The starting design is a 122-residue nanobody against UPF0178 protein AWM68_16165 from Bacillaceae, with each chain numbered sequentially. All structures and binding effects here are computed rather than measured, and may be mistaken.

Target: MEKLIGNVFVDADACPVVIKEEINKFSKKFNFEPIFVTSYAHASSTDQPGRWILVDASPEEVDLYIHNHSKQNDLVVTQDHALASLLLSKGVYVITPRGKQFQENEMERVLHERYMSAKARRSGKHSKGPAKFKKEDTERFCTVFCEILSNVEGK

Starting nanobody: QVQLVESGGGLVQPGGSLRLSCAASGFTIDNAIMGWYRQAPGKQRELVARFIPDILSTYADSVKGRFTISGDNAKNTVYLQMNSLKPEDTAVYYCNAHRVRIRGSPPGGDYWGQGTQVTVSS

Here is the predicted structure of the unmutated complex.
């Protein structure tokens, strides 16, 4: 059945501790083991429950691992827009730690907005930086994560 | 075999309260996404409250502050406490359970009770 969620991978280097804790609560409730991928530069964060994969500290090694090991119907938690674009093309579900689910029809707009923000910074115009992580972000993550699990399983 | 049995509906005056119960069998509510939905005549079924024990309770904007979802694992039962009821809350209320499977054997599923009528009128 194509509606079963496969593995759950987490880009742990860019994931707040509170979100990792919530993922572990979901894993106990729904009997899965999240796969946290982190670099050796952040190895101290591996003291939390779950399966941990340590990769070399060079840039993109976390992204490369997740891309190479994820399959259709897997779920990935990441904020990386380039990685998200690749994963969506493979039929992987992608959600950010703030609870935004990436969708393929939105990726051109999202990448364009990211380009414009970088261009504005180089030109001396400033865009707003990321807002501080709040309880509302955690609640949104849990709600959207729950919806992904529900829609794939309960369709 | 999964069953959901709602109870506690009835006729109540505006401003009154009711407590709906959903007794579950064939699975443990602690391992499911539980919800209450409602359907008024001529309208689509809408989410009222969603509940994942120890993780999350969410509510439709129209019921926030008035309705509370909760669970009792020992009785395998989910409740909807409805306070300050209004005529627009009149509907058939359905219990829903979604059993989530990420990997392995039998598929999860979406299960519905038969519903309980709530009528709010003066």
């Amino acid at each position: 059945m194509e509606k079963l969620i496969g593995n759950v991978f987490v880009d742990a280097d860019a994931c707040p501790v509170v979100i990792k804790e919530e993922i572990n609560k979901f894993s106990k409730k729904f009997n899965f083991e999240p796969i946290f991928v982190t670099s050796y530069a952040h190895a101290s964060s591996t003291d939390q429950p779950g399966r941990w994969i340590l990769v070399d500290a060079s840039p993109e090694e976390v992204d490369l691992y997740i891309h190479n090991h994820s399959k259709q119907n897997d779920l990935v938690v990441t904020q990386d827009h380039a990685l998200a674009s690749l994963l969506l093309s493979k039929g992987v579900y992608v959600i950010t730690p703030r609870g935004k689910q990436f969708q393929e029809n939105e990726m051109e707009r999202v990448l364009h907005e990211r380009y414009m923000s970088a261009k504005a910074r180089r030109s001396g115009k400033h865009s707003k930086g990321p807002a501080k992580f709040k309880k509302e972000d955690t609640e949104r993550f849990c709600t959207v994560f729950c919806e992904i699990l529900s829609n794939v399983e309960g369709k | 075999q999964v069953q959901l049995v709602e109870s506690g509906g009835g006729l109540v005056q505006p401003g009154g309260s009711l407590r709906l119960s959903c007794a579950a069998s064939g699975f443990t509510i602690d391992n499911a996404i539980m919800g209450w939905y409602r359907q008024a005549p001529g309208k689509q079924r809408e989410l009222v409250a969603r509940f994942i024990p120890d993780i999350l309770s969410t509510y439709a904007d129209s019921v926030k502050g008035r309705f509370t979802i909760s669970g009792d694992n020992a009785k395998n039962t989910v409740y909807l406490q409805m306070n300050s009821l209004k005529p627009e809350d009149t509907a058939v209320y359905y219990c829903n359970a979604h059993r989530v499977r990420i990997r392995g054997s039998p598929p999860g599923g979406d299960y519905w009770g038969q519903g309980t009528q709530v009528t709010v009128s003066s």

The nanobody lies across two target helices, one carrying K25, F26, K29 and F30, the other C142, C146, L149 and S150. Its I33 (CDR1) and I52, I55 and L56 (CDR2) cover this largely nonpolar surface, while its D30 and R50 form salt bridges with target K29 and E147. CDR3 runs past target L149 toward L4, I5 and F32. This design is the first reference, and each mutant is built on and compared with the best design so far.

## Mutant 1: R50G/I52A/V100T

In the reference, R50 pairs with target E147, I52 rests on target F26, F30 and C146, and V100 meets target F30 and L149. What these changes do to predicted binding is weaken it greatly. No reliable pose emerges. Lost nonpolar contact at 52 and 100 is a plausible cause, though the three effects cannot be separated.

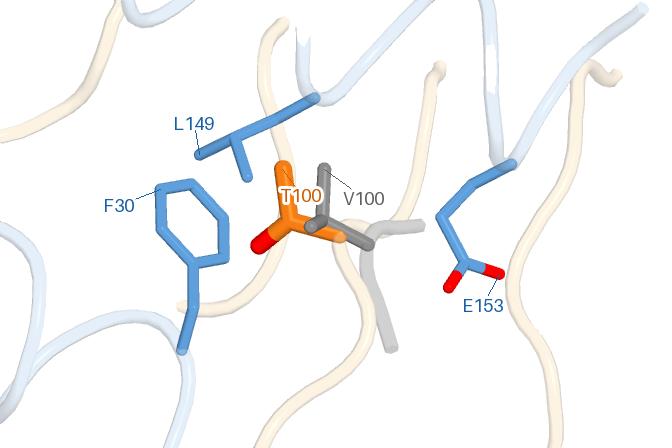
V100T, overlaid on the earlier design's pose, near target F30 and L149, with the old side chain gray, the new one orange and target residues blue. Only one of the repeated predictions is pictured each time, with dashes for its possible hydrogen bonds; the description keeps to bonds found in a majority of the models.

## Mutant 2: I55T/G108Y

Binder I55 lies against target K25, F26 and K29, while G108 in CDR3 has no lasting contact. The pair makes modelled binding much weaker, and the nanobody's placement becomes uncertain. Threonine may cover the phenylalanine and lysine stems poorly, or tyrosine may disturb CDR3.

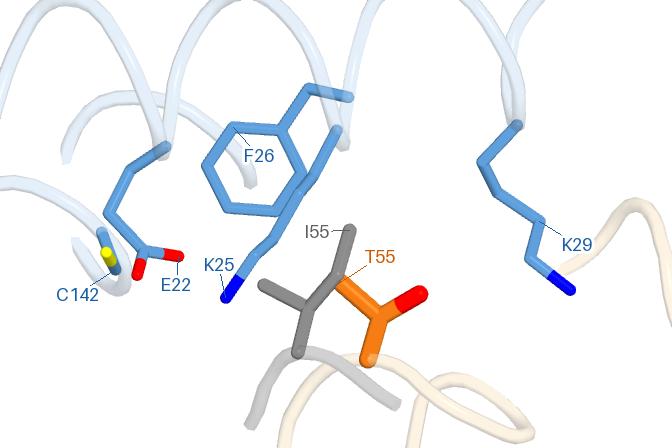
I55T beside target K25, F26 and K29.

## Mutant 3: I55S/R101Y

This mutant alters I55 along with R101, which touches target L4. Relative to the reference, predicted binding deteriorates sharply, with no dependable pose. A small polar residue at 55 again suggests lost packing, but removing the arginine could also matter.

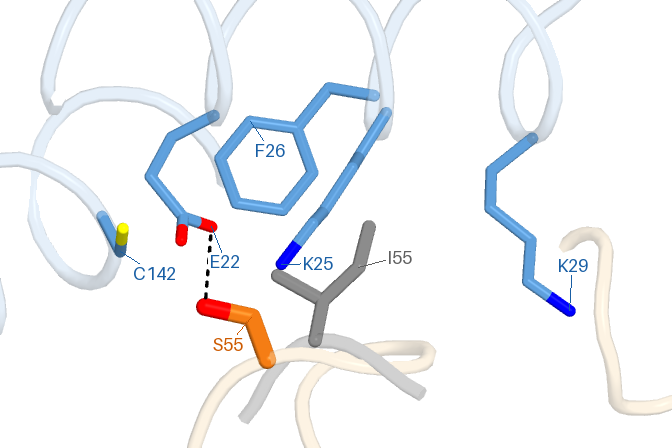
I55S with target K25, F26 and K29.

## Mutant 4: I33V/I52T/L56M

Binder I33 contacts target F30, C146 and S150, I52 shares F30 and C146, and L56 touches target C142. Seemingly, this mutant's computed affinity is far below the reference's. Its pose is unresolved. Trimming two neighboring isoleucines, one to a polar residue, may loosen the center of the interface.

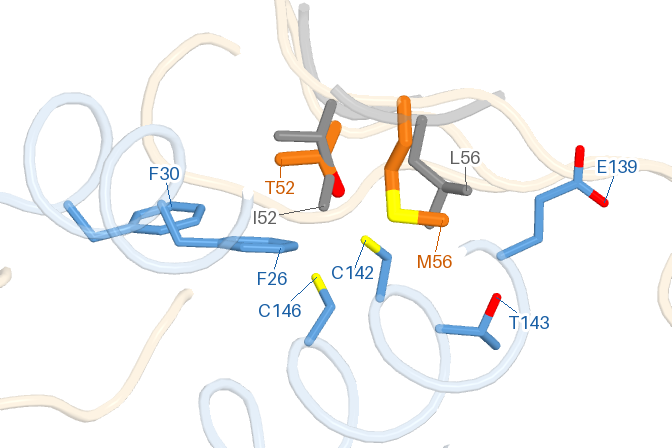
I52T and L56M near target F26, F30, C142 and C146.

## Mutant 5: D30N/I33R/D110Y

Binder D30 pairs with target K29, I33 covers target F30 and C146, and D110 has no stable partner. The predicted effect is to weaken binding severely, leaving no trustworthy pose. Neutralizing D30 precludes its salt bridge, and arginine probably suits the nonpolar site at 33 badly.

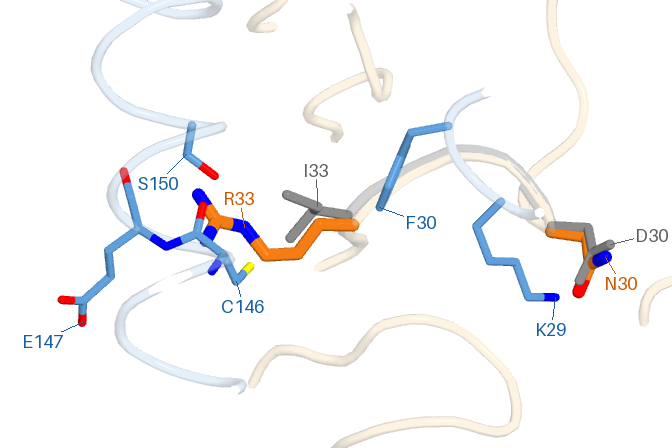
I33R and D30N, overlaid on the earlier design's pose, near target K29, F30 and C146.

## Mutant 6: I52P/D54P/I55Y

Binder I52 and I55 both meet target F26, and D54 grazes target K25 and K29. The changes make expected binding far weaker. The model finds no convincing arrangement, perhaps because two prolines and a bulky ring reshape CDR2.

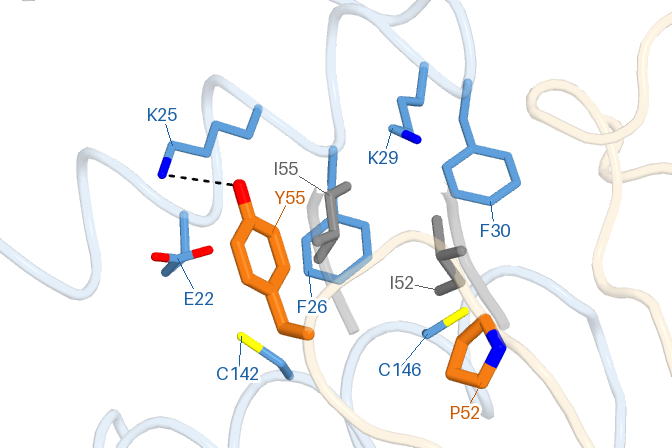
I55Y and I52P facing target K25, F26, K29 and F30.

## Mutant 7: I33K/L56A

The original side chains cover target F30, C146 and S150 (I33) and C142 (L56). Against the reference, computed binding deteriorates badly, and no pose is secure. Burying a charge at 33 is a likely cost, and alanine offers less surface at 56.

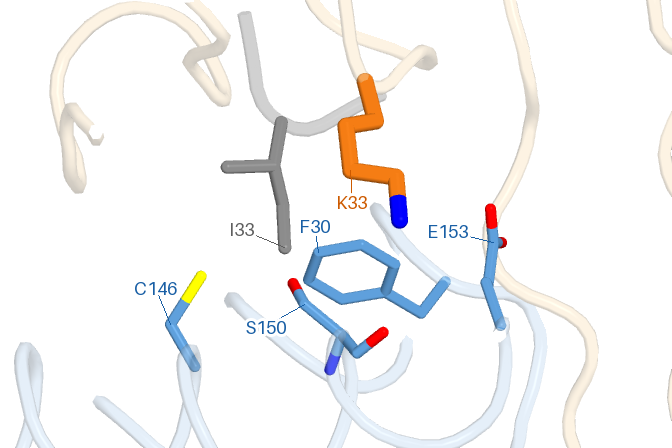
I33K beside target F30, C146 and S150.

## Mutant 8: N31E/V100K

Binder N31 only brushes target K29 and F30, whereas V100 sits against target F30 and L149. This mutant's predicted affinity appears much lower. Without a reliable pose the cause is uncertain, but lysine seems ill suited to those two hydrophobic partners.

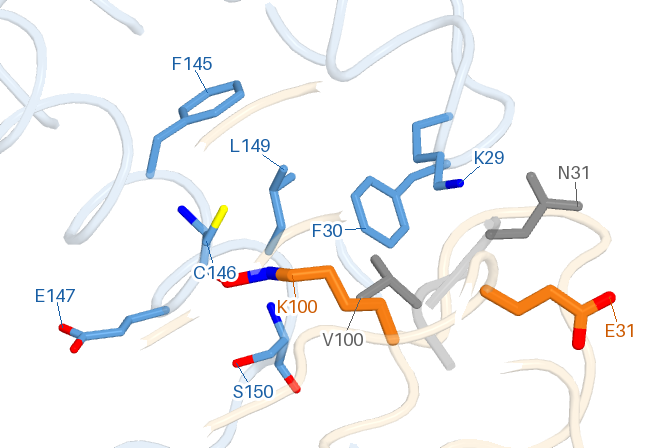
V100K and N31E near target K29, F30 and L149.

## Mutant 9: I52W/I55L

Both isoleucines help cover the target helix around F26. What their replacement does to modelled binding is weaken it drastically, again without a settled pose. Both newcomers are hydrophobic, so shape probably matters too, and tryptophan may simply be too large.

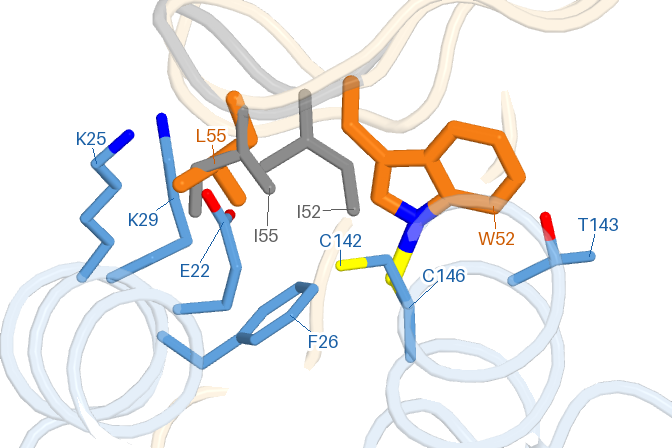
I55L and I52W near target F26, K29 and C146.

## Mutant 10: P53E/V100P

Binder P53 hydrogen-bonds through its backbone to target K29, and V100 contacts target F30 and L149. The changes make predicted binding much stronger, and this mutant becomes the reference.

E53 and P100 keep those contacts. Binder R101 gains a backbone-to-backbone hydrogen bond with target I5 and contact with E2, binder I55 reaches target C142, and the salt bridge from R50 to target E147 disappears. Proline may hold CDR3 in a useful shape while staying nonpolar, and glutamate may suit the nearby target lysines. Neither change is tested alone.

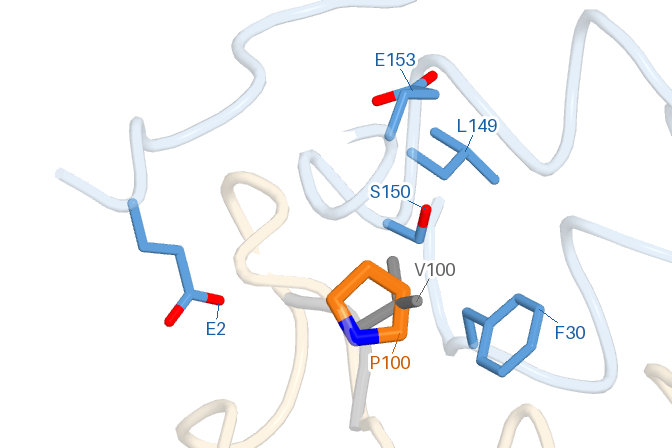
V100P beside target F30 and L149.

## Mutant 11: N31Q/H98I/G108P

Binder N31 skims target K29 and F30, H98 touches target S150, and G108 remains unengaged. Relative to the new reference, expected binding persists about unchanged, so the changes are dropped. Q31 and I98 keep similar contacts. P108 reaches target L4 and R101 adds contacts with target L149 and N151, but binder P106 leaves target N31. Gains and losses may offset each other.

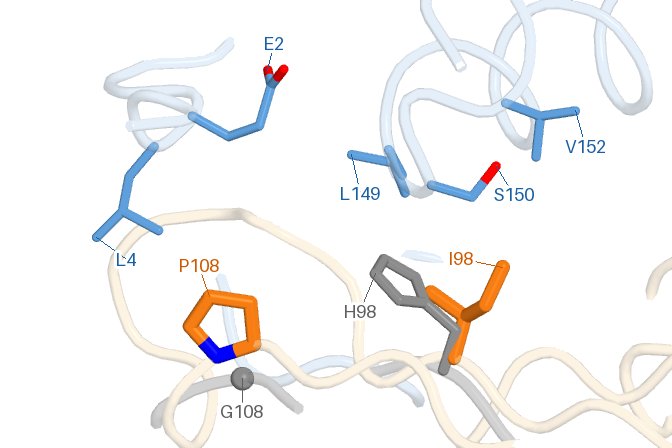
H98I and G108P near target S150 and L4.

## Mutant 12: I33V/T58Y/S105G

Binder I33 rests on target F30 and C146, T58 on target T143, and S105 on target N31. Seemingly, computed affinity is about the same, and the reference stays. V33 and Y58 retain their partners, while G105 nearly loses its own. Valine appears sufficient at 33 in this setting.

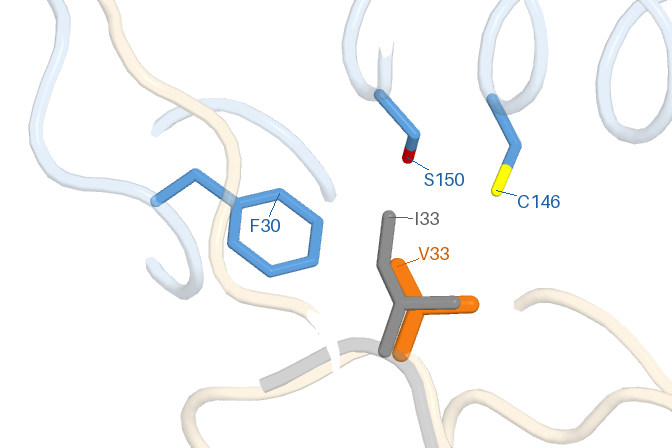
I33V with target F30, C146 and S150.

## Mutant 13: I33V/P100A

Both original residues touch target F30, with I33 also on C146 and P100 on L149. The predicted effect of shrinking them is to weaken binding greatly. V33 loses target F30, A100 loses L149, and binder H98 leaves target S150, although the R50 salt bridge returns. Since I33V is tolerated in mutant 12, suspicion falls on P100A or on trimming both sides of F30 together.

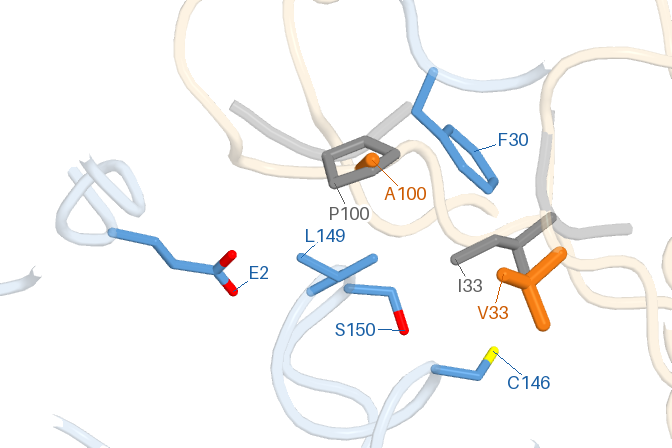
I33V and P100A around target F30, C146 and L149.

## Mutant 14: T58Y/G108P/D110N

Binder T58 touches target T143, while G108 and D110 have no steady partners. The changes make modelled binding stronger, and all three enter the reference.

Y58 stays on target T143, P108 takes over target L4 from R101, and N110 grazes target V152. Binder R101 now lies against target I5 and hydrogen-bonds to the K3 backbone, and H98 hydrogen-bonds to target S150. Binder E53 loses its bond to target K29. A better-seated CDR3 may explain the gain. T58Y and G108P each appear in neutral mutants, which hints at D110N or the combination without isolating either.

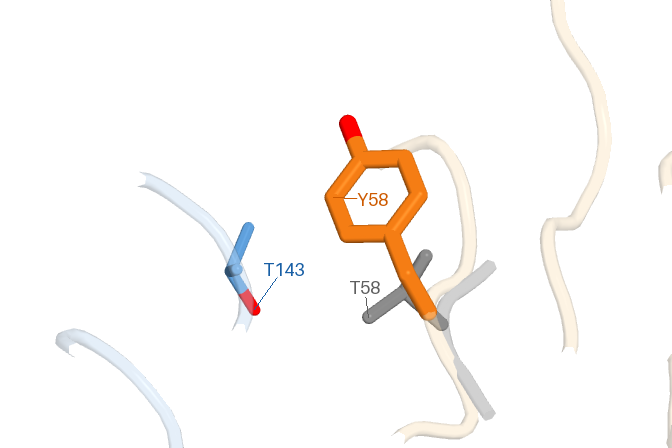
T58Y beside target T143.

## Mutant 15: N31Q/I33V/I52V

Binder N31 lightly touches target K29 and F30, I33 covers F30 and C146, and I52 spans F26, K29, F30 and C146. Relative to the reference, predicted binding deteriorates steeply. V33 keeps its partners, but V52 loses target F26 and C146, and R101 loses hydrogen bonds to target Y93 and I148. The R50 salt bridge reappears. N31Q and I33V each occur in neutral mutants, making I52V the likeliest cause.

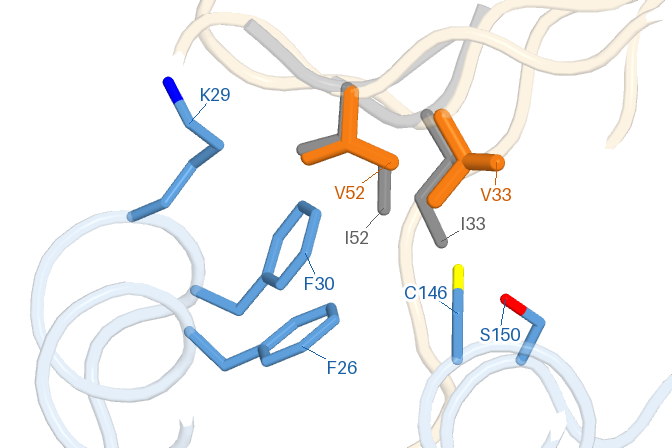
I52V and I33V near target F26, F30 and C146.

## What the target wants

The best design is mutant 14, which carries P53E/T58Y/V100P/G108P/D110N. It has a confidently modelled interface and is predicted to bind far better than the start.

Final nanobody: QVQLVESGGGLVQPGGSLRLSCAASGFTIDNAIMGWYRQAPGKQRELVARFIEDILSYYADSVKGRFTISGDNAKNTVYLQMNSLKPEDTAVYYCNAHRPRIRGSPPPGNYWGQGTQVTVSS

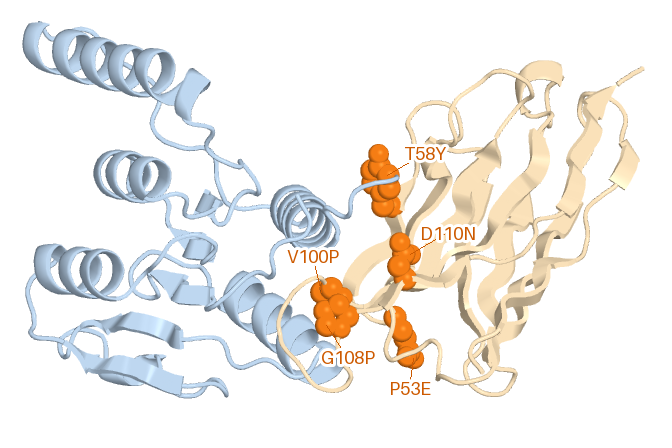
The final complex, with the target pale blue, the binder pale orange and side chains that differ from the start as orange spheres.

The predictions favor closely fitted nonpolar side chains over target F26, F30, C146 and L149. That means isoleucine at binder 52 and 55, isoleucine or sometimes valine at 33, and proline at 100, flanked by L56 and I102. In CDR3, they favor R101 hydrogen-bonding to the target backbone around I5 and L149, with P108 on target L4. Binder positions 31, 58, 98 and 105 seem more forgiving.

The salt bridge from R50 to target E147 looks dispensable, since it is absent from the best design and returns in two poorer ones. The changes to avoid are charges at 33 or 100, alanine at 100, and replacement of I52 or I55, though each is seen only alongside other changes.